Replacements in a minibinder against RNA polymerase subunit sigma-70

The target is RNA polymerase subunit sigma-70 from Alphaproteobacteria.

Target sequence: MRRNVARKFDEYLAASARTGDSAAFERLVKHWQPRLIAHAYRLSGEMELARDIVQDSWIDIYKGLPGLKNIVVFPAWAYRIVTRRTADAIRKITRKRRDGDALAAEPEEKDHSQADIEAQADRTPLNRAMAELSKEQHAAIGLHYIEGFSITEISIALKVPAGTVKTRLMHARHNLRAALEGENKNDQT

Starting binder, 63 residues: FAGMSDDDFLRYLFTILLEGAISGDPAILRLYAGLPPEDRRRAQRVLMDALNEDPEAYARRVQ

This is the structural model for those sequences.
């Protein structure tokens, strides 16, 4: 399905849900849930945590939707709610580890854990270059190229300045282009 | 994939390639690896073109 058509339909659903149409809200949930889970996963690295975050995020989205003045920004606004809850969840996990859990292991480095490194060894050059990007760069790339968000929409979704979004995309694009060019040089045709 | 336009199919290929690379999800990686080599090359060309395009121009084109 083309993104432009799906986005216009989602704006209609969000406008209907904003006025209390529960069937429109259910359809909105069904359409956006996989995308919001992917977003939470990119930021957290944990699928079951990501599912829980998005479940709670829908409560916030439902409660906040009547106050959303500009329905056109609904996608970026919904993603921001998920961003905030993901950050809160990570902070809570970090705090519990410091408070003396019996398994008080060092906090794991984002994007560069031993599990991530081992998975990277099974990847193509493009996949390895992608895995070396920060979680913040992953999120910006996913929002831009998969969801089709503008720099402004990504700035809203991630709660960072537009200049930061531009820099994250610039560096990520540079590294990914270099990986793809290496693959093309090995292809005779 | 019955009834899918050429643009929808290219978007599907691009999404599988990119999401597989971002997530490292074995199911997505296997799905991509199982595609015909021609389709994998098309996905890479679409990705390279997108990476060469100015981000603001890209967003305007796909919105």
């Amino acid at each position: 399905m083309r993104r432009n058509v799906a986005r216009k339909f989602d704006e209609y659903l969000a406008a209907s849900a904003r006025t209390g149409d529960s069937a429109a809200f259910e359809r909105l949930v069904k359409h956006w849930q996989p995308r919001l889970i992917a977003h939470a996963y990119r930021l957290s690295g944990e699928m079951e945590l990501a599912r829980d975050i998005v479940q709670d995020s829908w409560i916030d989205i439902y409660k906040g939707l009547p106050g959303l003045k500009n329905i056109v920004v609904f996608p970026a606004w919904a993603y921001r709610i998920v961003t905030r809850r993901t950050a809160d969840a990570i902070r809570k996990i970090t705090r519990k580890r410091r408070d003396g859990d019996a398994l008080a292991a060092e906090p794991e480095e984002k994007d560069h854990s031993q599990a991530d490194i081992e998975a990277q060894a099974d990847r193509t050059p493009l996949n390895r270059a992608m895995a070396e990007l920060s979680k913040e760069q992953h999120a910006a790339i996913g929002l831009h190229y998969i969801e089709g968000f503008s720099i402004t929409e990504i700035s809203i979704a991630l709660k960072v300045p537009a200049g930061t979004v531009k820099t994250r995309l610039m560096h990520a694009r540079h590294n990914l282009r270099a990986a793809l060019e290496g693959e093309n040089k090995n292809d005779q045709t | 994939f019955a009834g899918m336009s050429d643009d929808d199919f290219l978007r599907y290929l691009f999404t599988i390639l990119l999401e597989g690379a971002i997530s490292g999800d074995p199911a997505i990686l296997r799905l991509y690896a199982g595609l015909p080599p021609e389709d994998r090359r098309r996905a890479q060309r679409v990705l390279m073109d997108a990476l060469n395009e100015d981000p603001e121009a890209y967003a305007r084109r796909v919105q």

All structures here are computed, and every statement about binding is a prediction drawn from them, not a measurement.

1. Carrying A21D/M48P, the binder is predicted to bind far worse than the starting design, the initial running best. Its A21 rested against target M130, and its M48 against target R177, L180 and E181. The variant has no reliable pose. A charge beside methionine and a proline within helix 3 are both plausible causes.

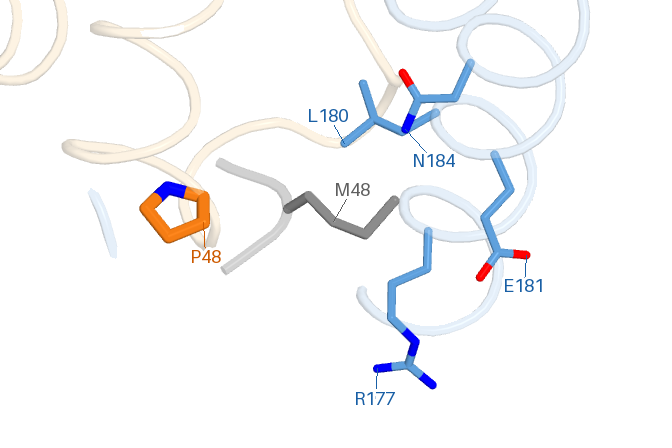
M48P overlaid on the earlier pose, with the old side chain gray, the new one orange, and target R177, L180, E181 and N184 blue. The close-ups each come from a single predicted structure, whose polar contacts are dashed; only those that persist from model to model count as bonds in the text.

2. Benchmarked against the running best, the Q44M/L51Q/A59F/Q63T variant ranks far lower for predicted binding. Binder L51 lay against target Y145, R173, L176 and R177, where a polar amide may fit poorly. With four replacements and no dependable complex, that remains a guess.

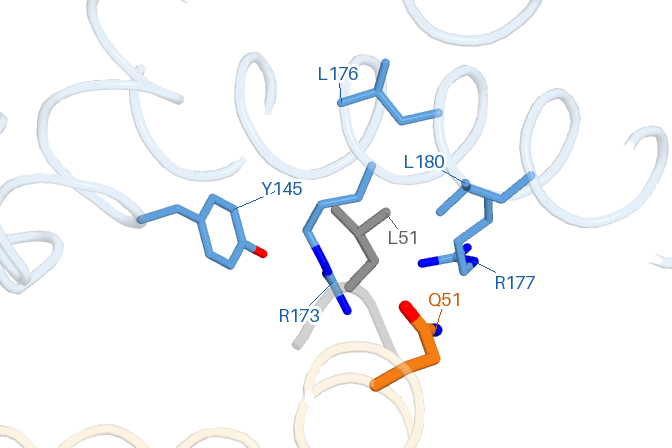
L51Q overlaid on the earlier pose, near target Y145, R173, L176, R177 and L180.

3. With E19L/V62L, the binder appears in the model to bind less tightly. Leucine at 19 keeps the contact with target I146 but cannot form glutamate's salt bridge to target R42, while position 62 still only grazes the target. Binder Y58 also loses its hydrogen bond to the backbone of target Y145. Either polar loss could matter in this pose.

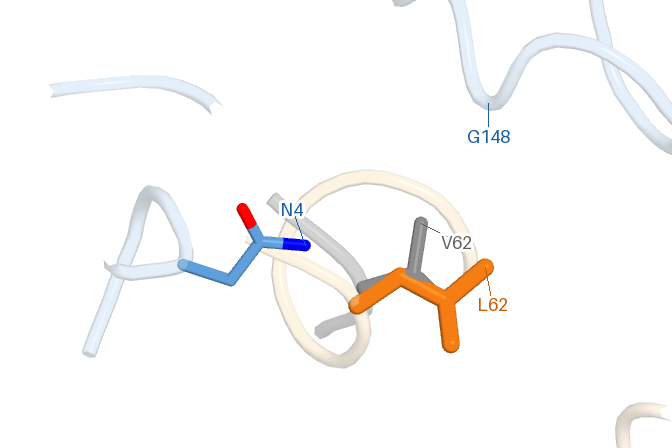
V62L beside target N4 and G148.

4. The thing to know about E19W/L47Y/Y58L/V62N is that it greatly weakens the predicted interaction. No convincing pose emerges. Tryptophan cannot supply the salt bridge to target R42, and tyrosine may crowd the site binder L47 occupied against target L126 and L180, but the effects cannot be separated.

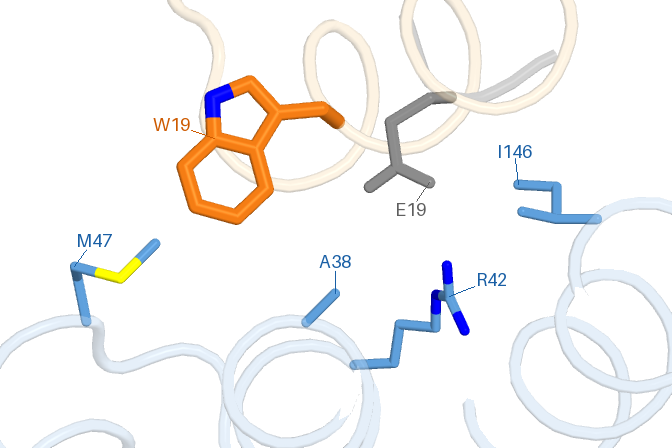
E19W overlaid on the earlier pose, near target A38, R42, M47 and I146.

5. Carrying F14R/D54Y/P55N/Y58L, the binder is expected to bind far worse than the running best. Its F14, P55 and Y58 together covered target H144 and Y145. Replacing all three rings may dismantle that packing, although the model offers no trustworthy arrangement to inspect.

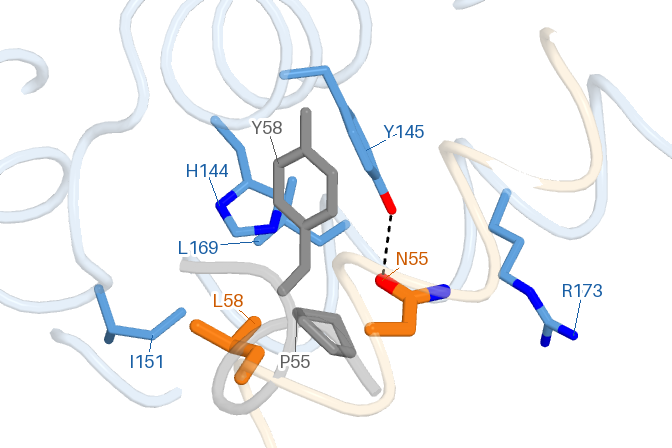
P55N and Y58L with target H144, Y145, I151, L169 and R173.

6. Against the running best, the L47I/A50F/P55D/V62R variant ranks far lower for predicted binding, and its placement is uncertain. Binder A50 sat against target Y145, perhaps with too little room for phenylalanine. Aspartate also brings a charge where binder P55 met target H144 and R173.

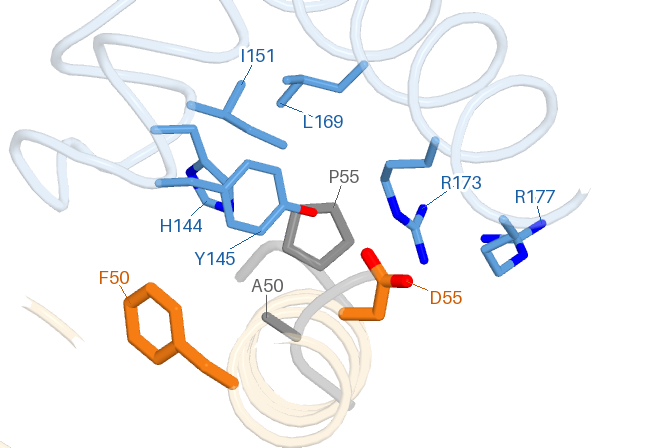
P55D and A50F overlaid on the earlier pose, near target H144, Y145, I151 and R173.

7. With D8W/Q44N/A50Y/P55S, the modelled binder appears to bind far less tightly. Binder D8 had no steady contact, whereas Q44 touched target L180. Here again position 50 grows and the proline at 55 disappears, and again no reliable pose results. The repetition casts suspicion on those replacements without convicting either.

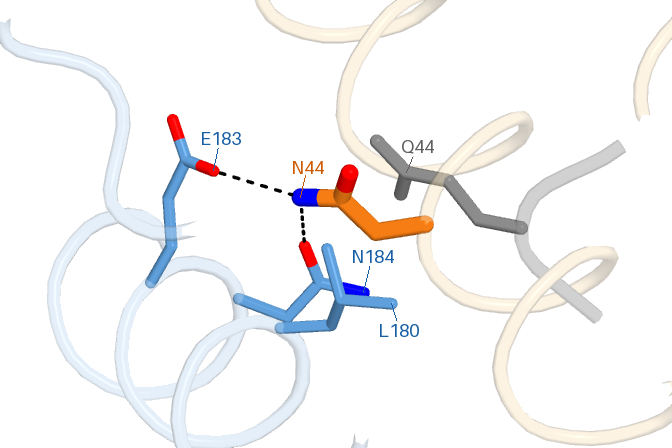
Q44N near target L180, E183 and N184.

8. The predicted effect of G24W/L51E/P55Q is a much weaker interaction, with no settled pose. Binder G24 made no steady contact, but L51 and P55 both pressed against target R173. Although glutamate might seem suited to nearby arginines, the leucine probably uses the nonpolar stems of their side chains, together with target L176.

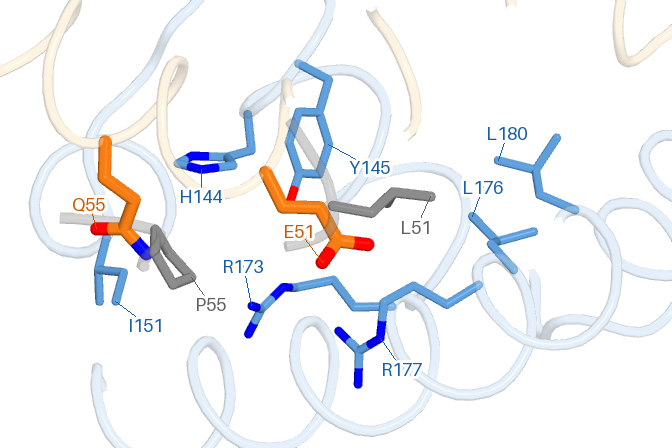
L51E and P55Q overlaid on the earlier pose, near target H144, Y145, R173, L176 and R177.

9. Carrying G24Q/L47G/Y58L, the binder is predicted to bind far worse and cannot be placed reliably. Glycine removes the side chain that met target L126 and L180 and tends to destabilize helices. Leucine at 58 lacks the hydroxyl available for bonding to target Y145, but Y58L has only appeared alongside other replacements.

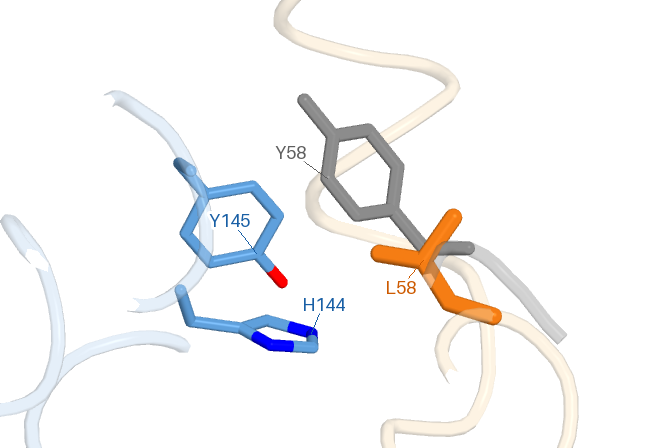
Y58L beside target H144 and Y145.

10. Benchmarked against the running best, the L18F/Y58R/R61M variant ranks higher for predicted binding and takes its place. The pose shifts. Binder F18 gives up target Y145, keeps I141 and I146, and adds R42, M130, H138 and G142. Binder F14 gains target I141 and I146, and binder L17 gains target M130. Binder R58 retains only target H144, M61 makes no steady contact, and some packing by I22, L47 and L51 is lost. Broader packing by helix 1 may explain the gain, though no single replacement can be credited.

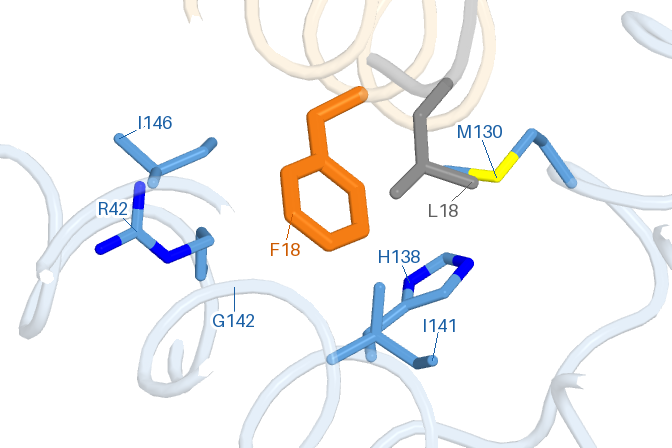
L18F with the old binder overlaid on the new pose, near target R42, M130, H138, I141, G142 and I146.

11. With R11A/F14M/P37D, the binder appears in the model to bind less tightly than the new running best. Its R11 lay along target I146, which alanine hardly reaches. Methionine at 14 keeps target Y145 and I146 but loses I141, and position 37 stays clear of the target. Thinner coverage of this hydrophobic patch is the likely cost.

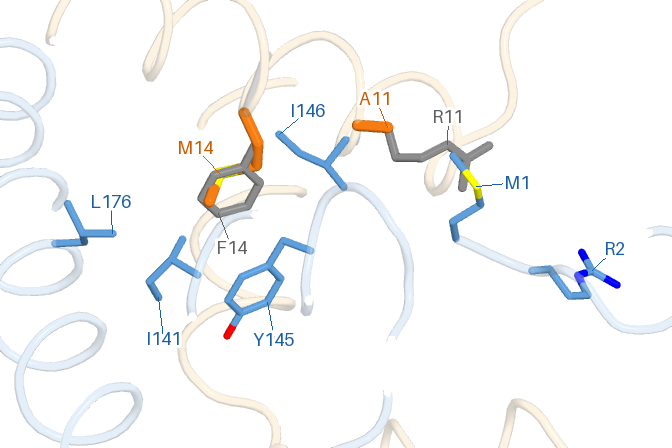
F14M and R11A near target I141, Y145, I146 and L176.

12. The thing to know about I22V/N52T is that it leaves the predicted interaction about the same. The smaller valine keeps target Y41 but loses R42 and G45. Binder T52 adds a backbone hydrogen bond to target R173, and binder L51 regains target Y145. Gains and losses may cancel, and the running best stands.

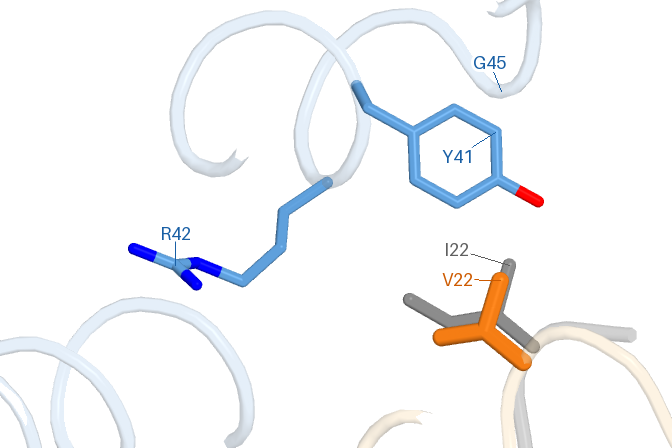
I22V beside target Y41, R42 and G45.

13. Carrying R11Q/E56D, the binder is expected to bind worse than the running best. Its Q11 still touches target I146 and adds a hydrogen bond to that residue's backbone. Its D56 keeps the salt bridge to target K166 but loses glutamate's packing against I151 and K166. Shorter side chains, or the lost positive charge at 11, may outweigh the new bond.

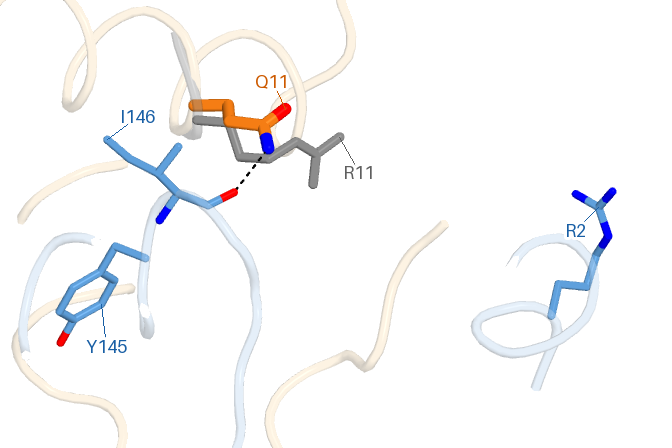
R11Q near target R2, Y145 and I146.

14. Compared with the running best, the F18L/I22V variant ranks higher for predicted binding and is carried forward. The restored binder L18 holds target R42, M130, H138 and I141 but releases G142 and I146. Binder V22 touches target Y41 and R42, dropping G45, and binder A50 loses a backbone hydrogen bond to target Y145. These losses do not explain the gain, though two smaller neighbors may fit more comfortably. Evidently the shifted pose does not require phenylalanine at 18.

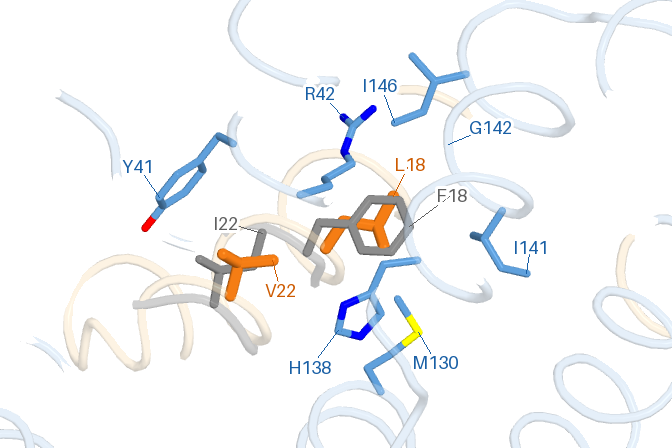
F18L and I22V near target Y41, R42, M130, H138 and I141.

15. With D7L/Q44F/L51F, the modelled binder appears to bind about as tightly, so the running best stays. Binder F51 keeps leucine's contacts and also reaches target L126 and L180. Binder F44 keeps its packing but forfeits glutamine's hydrogen bonds to target N184 and D187, while position 7 remains off the interface. Added packing, with backbone hydrogen bonds gained at target Y145 and I146, may offset those losses.

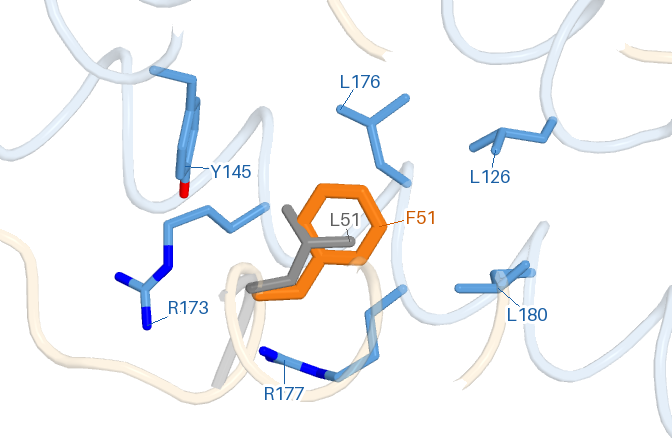
L51F near target L126, Y145, R173, L176, R177 and L180.

16. In the prediction, S5T/E19L/R58H leaves the interaction essentially unchanged, and it is not kept. Binder E19 no longer has a salt bridge to lose, unlike in variant 3, and leucine there picks up target Y41. Binder H58 loses arginine's contact with target H144, binder A59 leaves target S150, and position 5 touches nothing steadily.

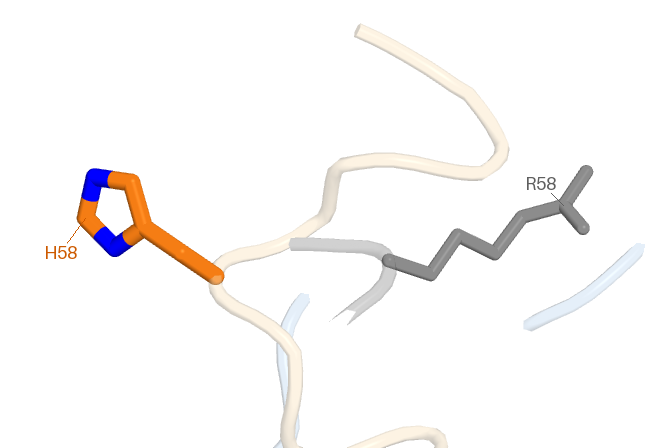
R58H with the old binder overlaid on the new pose, and no target residue close enough to draw.

17. Carrying S5T/L31K/R58H/M61R, the binder is predicted to bind better and becomes the running best. This time its H58 lies against target H144 and Y145. Binder A33 gains target D122, and binder Q63 forms hydrogen bonds to target E153 and the G148 backbone, although binder E56 loses its salt bridge to target K166. Positions 5, 31 and 61 make no steady contact. Since S5T/R58H brought no net gain in variant 16, L31K or M61R may help indirectly, or E19L may have masked a benefit there.

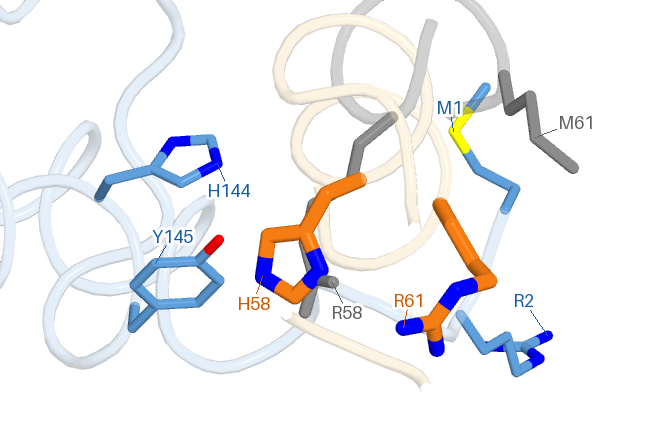
R58H and M61R near target M1, R2, H144 and Y145.

Variant 17 is the best overall. With L18 and R61 restored, it differs from the start by S5T/I22V/L31K/Y58H. Its modelled pose is reliable, and its predicted binding is far better than that of the starting design.

Final binder: FAGMTDDDFLRYLFTILLEGAVSGDPAILRKYAGLPPEDRRRAQRVLMDALNEDPEAHARRVQ

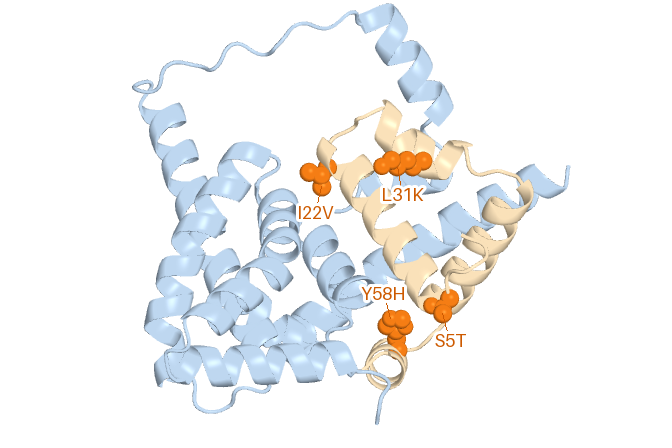
The whole final complex, with the target pale blue, the binder pale orange, and side chains that differ from the start as orange spheres.

The predictions favor a hydrophobic face on helix 1 of the binder. F14, L17, L18 and A21 cover target L126, M130, H138, I141, Y145 and I146, flanked by the long R11 on target I146 and a compact V22 on target Y41 and R42. On helix 3, they favor binder M48 against target R177, L180 and E181, a small A50 against target Y145, and leucine or possibly phenylalanine at 51 beside target L176. On helix 4, binder P55 and the polar ring of H58 meet target H144, with E56 against target I151.

Polar side chains complete the modelled interface. Binder R30 pairs with target D122, and binder R40 with target E183 and D187, while binder Y32, Q44 and Q63 make hydrogen bonds to target E183, N184 and E153, respectively. Of these, R30, Y32 and R40 were never varied.

The predictions disfavor variants with a charge at binder position 14 or 21, proline at 48, bulky rings at 50, polar residues at 51, shorter side chains at 11 or 56, or replacements of L47 or P55. Each was tried only in combination, so these are cautions rather than isolated effects.